The target is the ribosomal silencing factor RsfS from Nitrospirota.

Target sequence: MSVSESKAKALAVASAILDKKATDVLILHIAKLTSVADYLVIGSGDSERQARAMADHVGDVLTAQGHRPLSTEGASSAKWVVMDFGDVIVHIFQKDIREHYALERLWGDAGQIRLPEERAVKAAPPTRTATRPARTRKRV

Starting minibinder: NPRRYTGEELAEKMLPHLKEIYREYGVEGVEMLARFLDRLLKRAGIYNERFQEFMRFLEEEKRKQ

Computed backbone of the complex, before any changes:
Amino acid sequence: MSVSESKAKALAVASAILDKKATDVLILHIAKLTSVADYLVIGSGDSERQARAMADHVGDVLTAQGHRPLSTEGASSAKWVVMDFGDVIVHIFQKDIREHYALERLWGDAGQIRLPEERAVKAAPPTRTATRPARTRKRV
Amino acid sequence: NPRRYTGEELAEKMLPHLKEIYREYGVEGVEMLARFLDRLLKRAGIYNERFQEFMRFLEEEKRKQ
Repeated sequence: MSVSESKAKALAVASAILDKKATDVLILHIAKLTSVADYLVIGSGDSERQARAMADHVGDVLTAQGHRPLSTEGASSAKWVVMDFGDVIVHIFQKDIREHYALERLWGDAGQIRLPEERAVKAAPPTRTATRPARTRKRV
Repeated sequence: NPRRYTGEELAEKMLPHLKEIYREYGVEGVEMLARFLDRLLKRAGIYNERFQEFMRFLEEEKRKQ
């Protein structure tokens, strides 16, 4: 599978956990560092129920794309769920557990994509001008 | 730009990270991550004696529970 296909899968995973309101979503590009995977996707939830919902949704989305995980661990307690798709590995944490494991530090040399990307500058909304056919007067 | 780790470099990068977690949270806190990383190393054909020593140490500590 090409790197662009693995990246698309990682982005789909990130989108899936964002749909369940994950926070601090981070994609690590590790393909240039090691052969064990191409991407890691890391996200946080507030509760075991939310983490489980994220994992279930990732599974549903990727199954619909024809991708089944090689393994899923941690789903019963949902403090840390890891879903291994081979080229993409998904880590879903409760927030306190994530800080203890510090995977971002372990993989500190990797390229990073942090989501959502809120930095895009949007043009100011256009000023609405009332269009009044009977009384419309163009002033500009 | 980052360069690819050798298998030995990867294992030696993982091991101190796992030992720090063990020190703070014990076997229950590190075992799942350690088993997962061990599985990744094995899938990649990577063997590291010190990593395997730590895995055996964790198994012994688990039996004491």

All structures and binding effects here are computed predictions, not laboratory measurements.

## Candidate 1

Q: Could L to K at position 33 and F to R at position 36 cost the binder some grip?

A: Yes, the predicted grip loosens greatly. In the starting design, these second-helix residues cover a largely nonpolar surface: binder L33 meets target W80, Y101 and L103, and binder F36 meets target V82, I89 and H91. The variant finds no reliable placement, probably because this surface poorly accommodates the added charges.

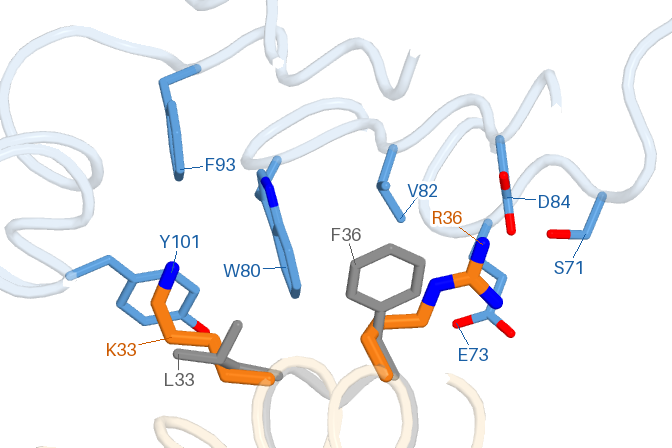
Substitutions at 33 and 36 overlaid on the earlier pose near target W80, V82 and Y101, with old side chains gray, new ones orange and target residues blue. Here and below, any dashes link polar atoms that lie close in one sampled model; some don't hold up in repeat predictions, and the text doesn't count them.

## Candidate 2

Q: Does the variant with R to N at position 39 hold on more tightly?

A: Seemingly not; its modelled grip loosens. Binder R39, in the second helix, forms a salt bridge with target E73. Short, neutral asparagine only grazes that glutamate, suggesting that reach and positive charge matter here.

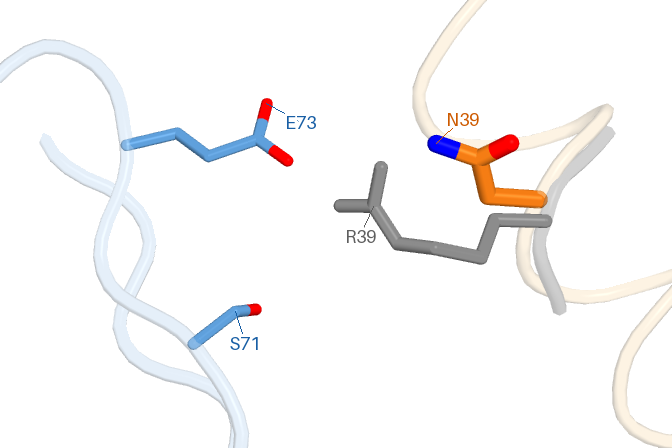
R to N at position 39, beside target S71 and E73.

## Candidate 3

Q: Any binding benefit from M to K at position 32 with F to Y at position 36?

A: Yes, a predicted benefit, and this becomes the working design. Binder M32 touches target E73, G74 and W80; lysine keeps only W80. Binder Y36 retains phenylalanine's partners and adds target W80, while binder R4 gains a salt bridge to target D109. Keeping a ring over the nonpolar surface may help, but neither substitution can be credited alone.

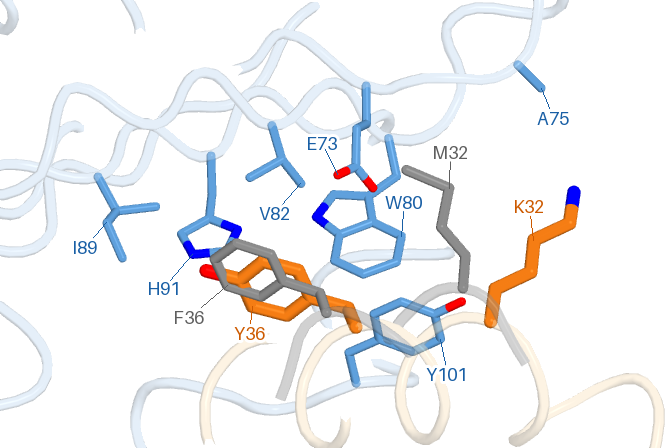
Substitutions at 32 and 36, near target E73, W80, V82 and H91.

## Candidate 4

Q: Could R to M at position 4 and E to R at position 20 weaken the binder's hold?

A: Yes, the computed hold weakens. In the binder's opening loop, methionine keeps the backbone hydrogen bond to target K32 but gives up arginine's salt bridge to target D109. In the first helix, binder E20 has no lasting partner, whereas arginine brings positive charge near target R105. Both lost attraction and added repulsion could contribute.

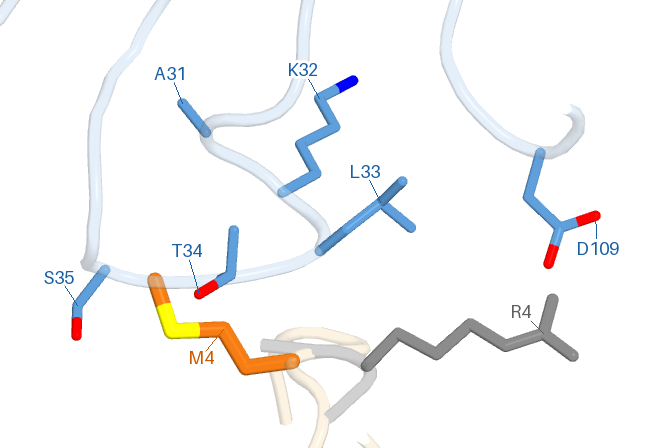
R to M at position 4, near target K32, L33 and D109.

## Candidate 5

Q: Does the variant with L to R at position 10 and L to K at position 40 grip more tightly?

A: Seemingly not; the predicted grip is far looser. Binder L10, in the first helix, rests against target T34 and W107, and binder L40, in the second, against target V36. The replacements form salt bridges to target D109 and D84 respectively, but binder R4 loses its own to D109. The new charge pairs apparently cannot repay the lost contacts.

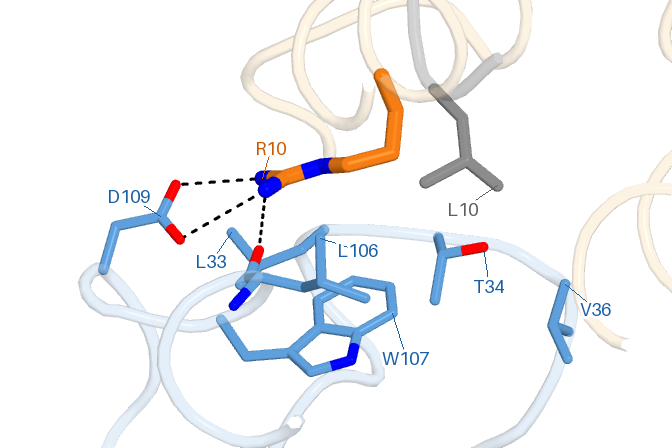
L to R at position 10, near target L33, W107 and D109.

## Candidate 6

Q: Any binding benefit from H to P at position 17 with E to G at position 20?

A: None; the pair is a large predicted liability. Binder H17 hydrogen-bonds to the backbone of target Y101 and touches A102 and L106. In the variant the binder shifts, with proline against target W80, Y101 and L103 and glycine's backbone bonding to Y101. Both replacements tend to destabilize helices, so the first helix may be distorted.

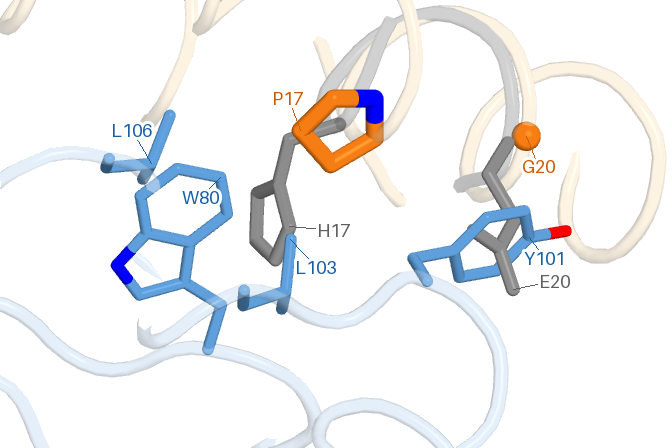
Substitutions at 17 and 20 near target W80, Y101 and L103, with the old binder overlaid on the new pose.

## Candidate 7

Q: Could R to H at position 3 and L to I at position 10 cost the binder some grip?

A: Yes, the modelled grip loosens greatly. Binder R3 hydrogen-bonds to the backbone of target A31 and T34; histidine here merely brushes target L33. Isoleucine keeps leucine's partners, yet binder R4 loses its bonds to target K32 and D109. The opening loop seems to slip, though either substitution could be responsible.

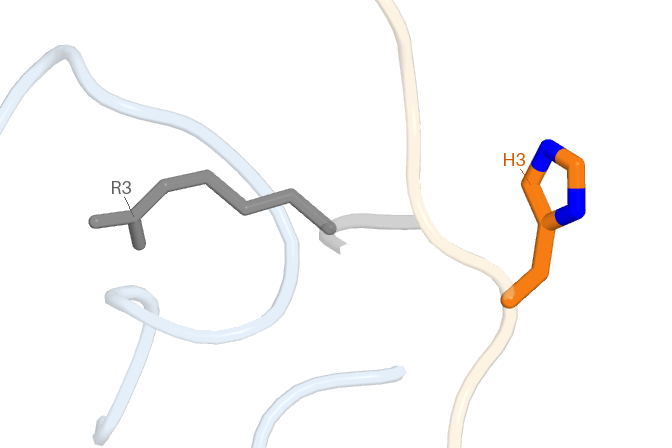
R to H at position 3, with the old binder overlaid on the new pose and no target residue close enough to draw.

## Candidate 8

Q: Does the variant with I to V at position 21 and K to I at position 32 hold on more tightly?

A: Seemingly not; its predicted hold is much weaker. Valine in the first helix still meets target Y101, and isoleucine still meets target W80, so local contacts do not explain the drop. Farther away, binder R3 loses its hydrogen bonds to target A31 and T34.

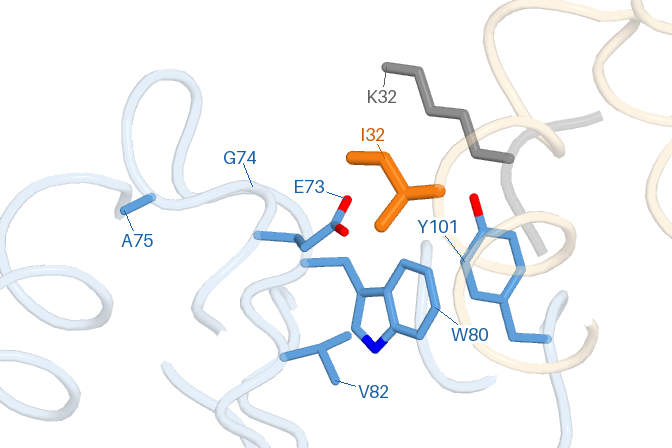
K to I at position 32, near target E73, W80 and Y101.

## Candidate 9

Q: Any binding benefit from L to K at position 10?

A: None; it is a large computed liability. Lysine stays against target W107 and hydrogen-bonds to the backbone of L106, but abandons T34. The binder shifts, and its R3 loses the bonds to target A31 and T34. This lone substitution suggests that leucine's nonpolar fit helps keep the neighboring loop seated.

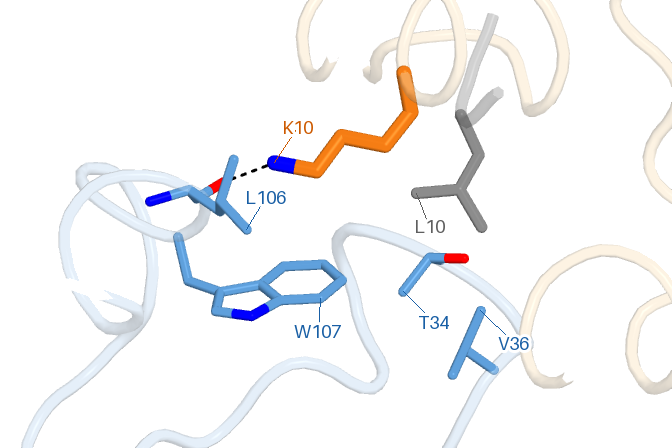
L to K at position 10, near target T34, L106 and W107.

## Candidate 10

Q: Could R to E at position 3 and K to Y at position 32 loosen the binder's grip?

A: Yes, the predicted grip loosens. Glutamate's side chain cannot donate arginine's hydrogen bonds to the target backbone and only skims target K32. Tyrosine keeps lysine's contact with target W80, while binder R4 loses its salt bridge to target D109. The disturbed loop is a plausible cause.

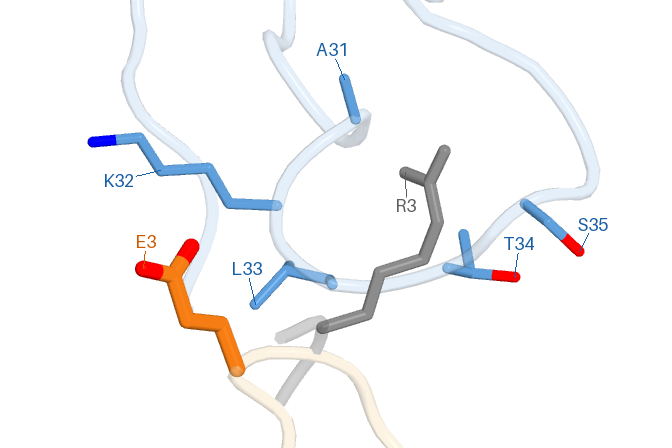
R to E at position 3, beside the target loop from A31 to S35.

## Candidate 11

Q: Does the variant with L to F at position 10 and E to L at position 20 bind more tightly?

A: Seemingly not; modelled binding is far weaker. Phenylalanine keeps target T34 and W107 and adds V36, while the new leucine hardly reaches target R105. Binder R3 again loses its hydrogen bonds, so the larger ring may displace the loop.

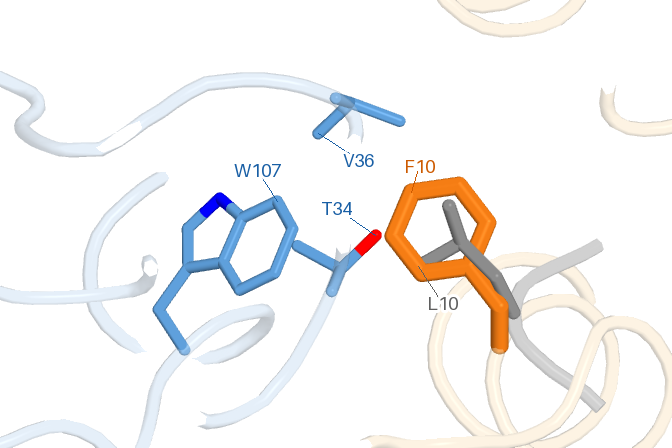
L to F at position 10, near target T34, V36 and W107.

## Candidate 12

Q: Any binding benefit from R to H at position 3 with R to K at position 4?

A: Yes, a predicted benefit, and both enter the working design. Histidine keeps the hydrogen bond to target A31, drops the one to T34, and lies along target K32 through S35. Lysine preserves arginine's contacts, including the salt bridge to target D109. The same histidine scarcely engages in candidate 7, so its fit appears to depend on its neighbors.

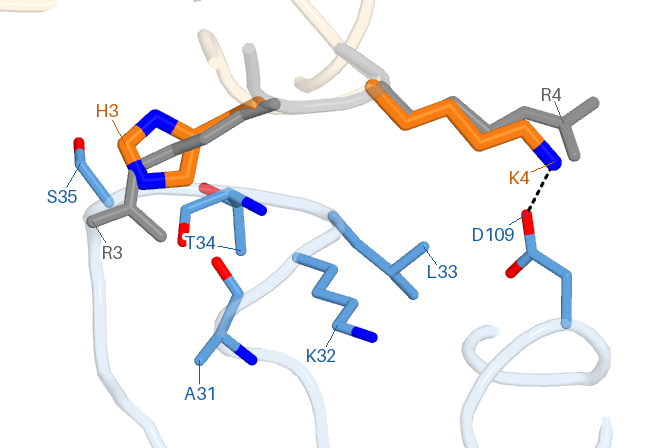
Substitutions at 3 and 4, near target A31 through S35 and D109.

## Candidate 13

Q: Could H to S at position 3 and L to Y at position 40 cost the binder some grip?

A: Yes, the computed grip loosens greatly. Serine, probably too small to cover the target loop as histidine does, only grazes target K32. Tyrosine keeps target V36 and adds I89, but binder K4 loses its salt bridge to target D109.

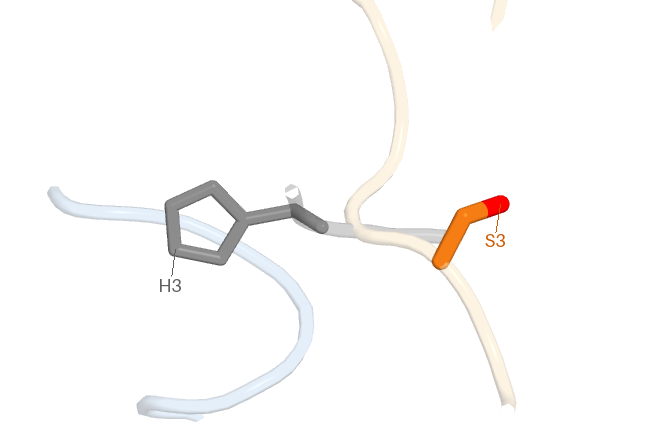
H to S at position 3, with the old binder overlaid on the new pose and no target residue within drawing range.

## Candidate 14

Q: Does the variant with L to K at position 37 hold on more tightly?

A: Seemingly not; its predicted hold is far weaker. Binder L37, in the second helix, just brushes target L106, and lysine adds only a faint contact with target L103. Binder M14 and H17 lose target W107 and A102 respectively. Perhaps this leucine supports the binder's own core, which a charge would unsettle.

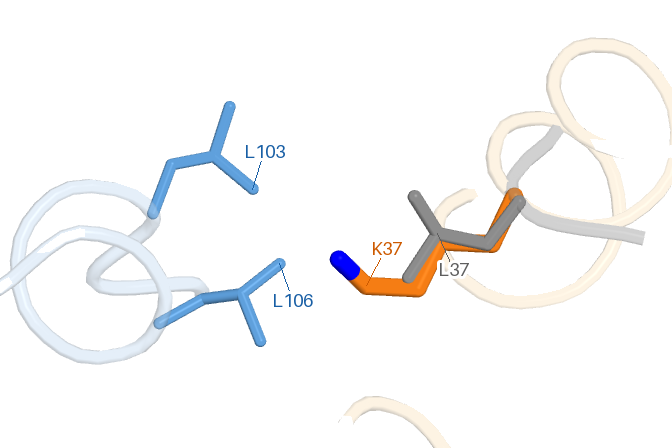
L to K at position 37, near target L103 and L106.

## Candidate 15

Q: Any binding benefit from L to E at position 10 with L to I at position 37?

A: None; together they are a large modelled liability. Glutamate hydrogen-bonds to target T34 but leaves W107, and binder K13 loses target L106 and W107. Isoleucine makes fuller contact with target L106, apparently too little to offset the nonpolar contact lost at position 10.

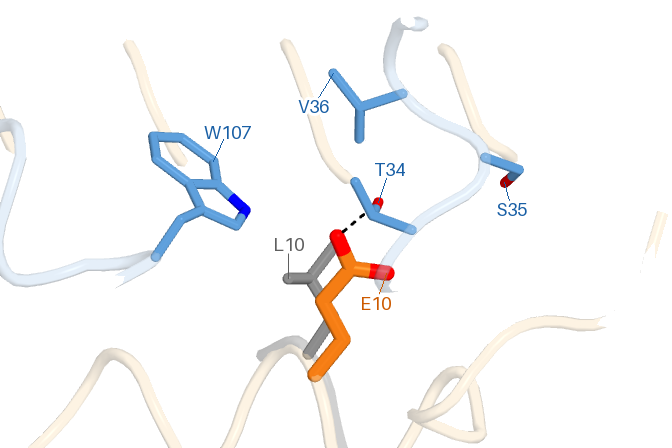
L to E at position 10, near target T34 and W107.

## Candidate 16

Q: Could L to M at position 10 and K to G at position 13 weaken the binder's hold?

A: Yes, the predicted hold weakens greatly. Methionine retains target T34 and W107. Glycine, however, forfeits lysine's hydrogen bond to the target L106 backbone, its contact with W107 and its salt bridge to D109. Those losses, along with a floppier first helix, may explain the result, though methionine could contribute.

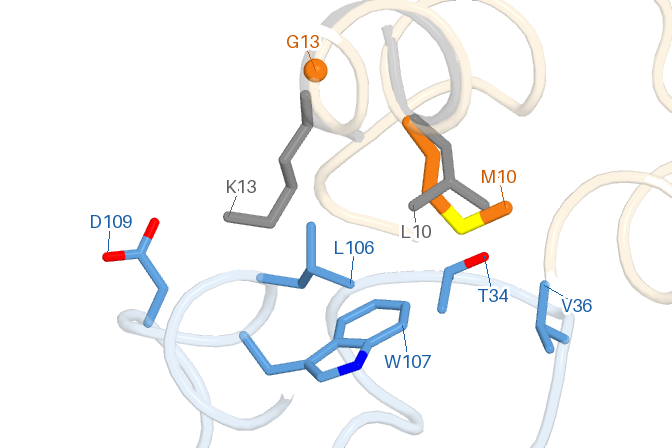
Substitutions at 10 and 13, near target L106, W107 and D109.

## Candidate 17

Q: Does the variant with I to T at position 21 and R to H at position 43 grip more tightly?

A: Seemingly not; its computed grip loosens. Threonine gives up isoleucine's contact with target Y101 and only skims H100. Binder R43, late in the second helix, bonds to the target V36 backbone and pairs with D84; histidine finds no lasting partner. Both replacements may lack the necessary reach.

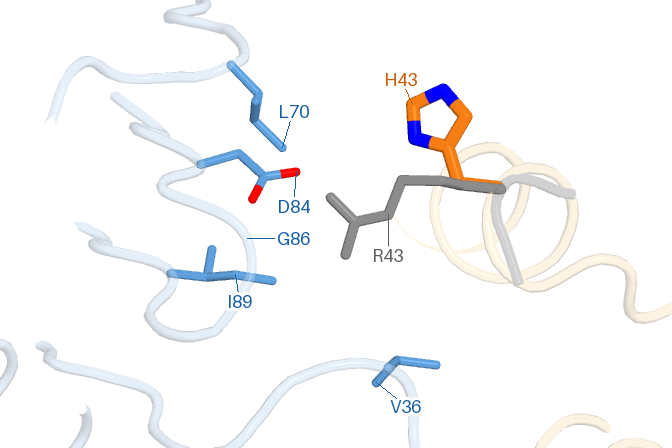
R to H at position 43, near target V36 and D84.

## Candidate 18

Q: Any binding benefit from Y to L at position 36?

A: Yes, a predicted benefit, and leucine joins the working design. Tyrosine touches target W80, V82 and H91; leucine keeps only V82. However, binder G29 and K32 gain hydrogen bonds to target Y101 and the W80 backbone respectively, and binder L33 regains target L103. Although binder R43 loses its bond to target V36, the smaller side chain may let the second helix settle better.

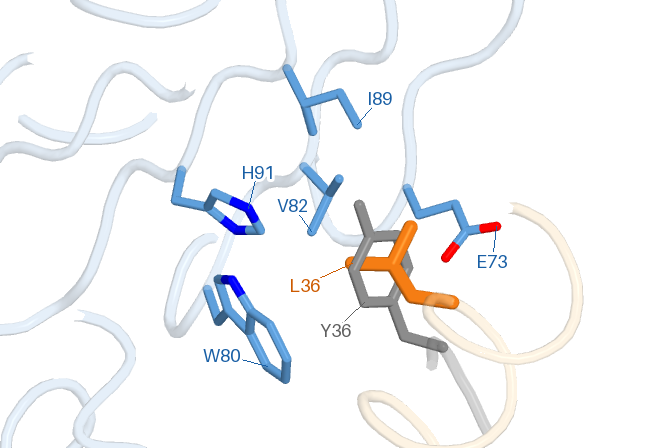
Y to L at position 36, near target W80, V82 and H91.

## The resulting design

Candidate 18 is the best overall, with a confidently modelled interface and far better predicted binding than the start. It carries R to H at position 3, R to K at position 4, M to K at position 32 and F to L at position 36.

Final sequence: NPHKYTGEELAEKMLPHLKEIYREYGVEGVEKLARLLDRLLKRAGIYNERFQEFMRFLEEEKRKQ

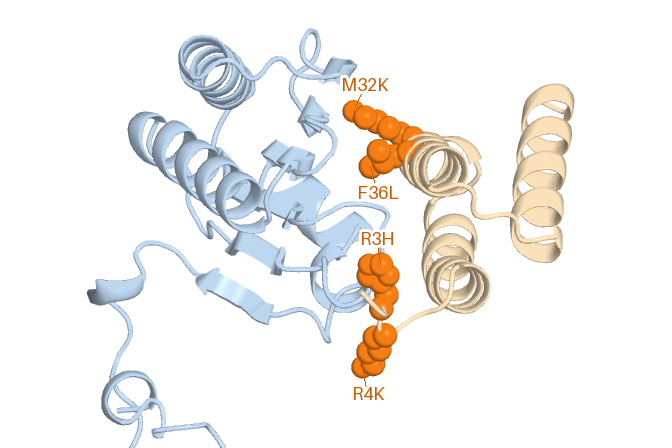
The final complex, with the target pale blue, the binder pale orange and side chains that differ from the start as orange spheres.

## What the target wants

The predictions favor an opening loop seated along target K32 through S35, with histidine at binder position 3, a positive side chain at 4 reaching target D109, and Y5 bonding to target L33 and D109.

In the binder's first helix, they favor leucine at 10 against target T34 and W107. Every variant replacing it fares far worse, although only lysine is tested alone. Binder K13 and H17 supply hydrogen bonds to the target backbone, while M14 and I21 provide nonpolar contact with target W107 and Y101.

In the second helix, they favor leucines at 33, 36 and 40 over target W80, L103, V82, I89 and V36, and another at 37. Binder K32 lies against target W80, and long, positive side chains at 39 and 43 reach target E73 and D84.

The predictions argue against charges in place of these leucines, proline or glycine within the first helix, and shortening the side chains that form salt bridges. An added contact is not enough by itself, especially when the opening loop loses its hold.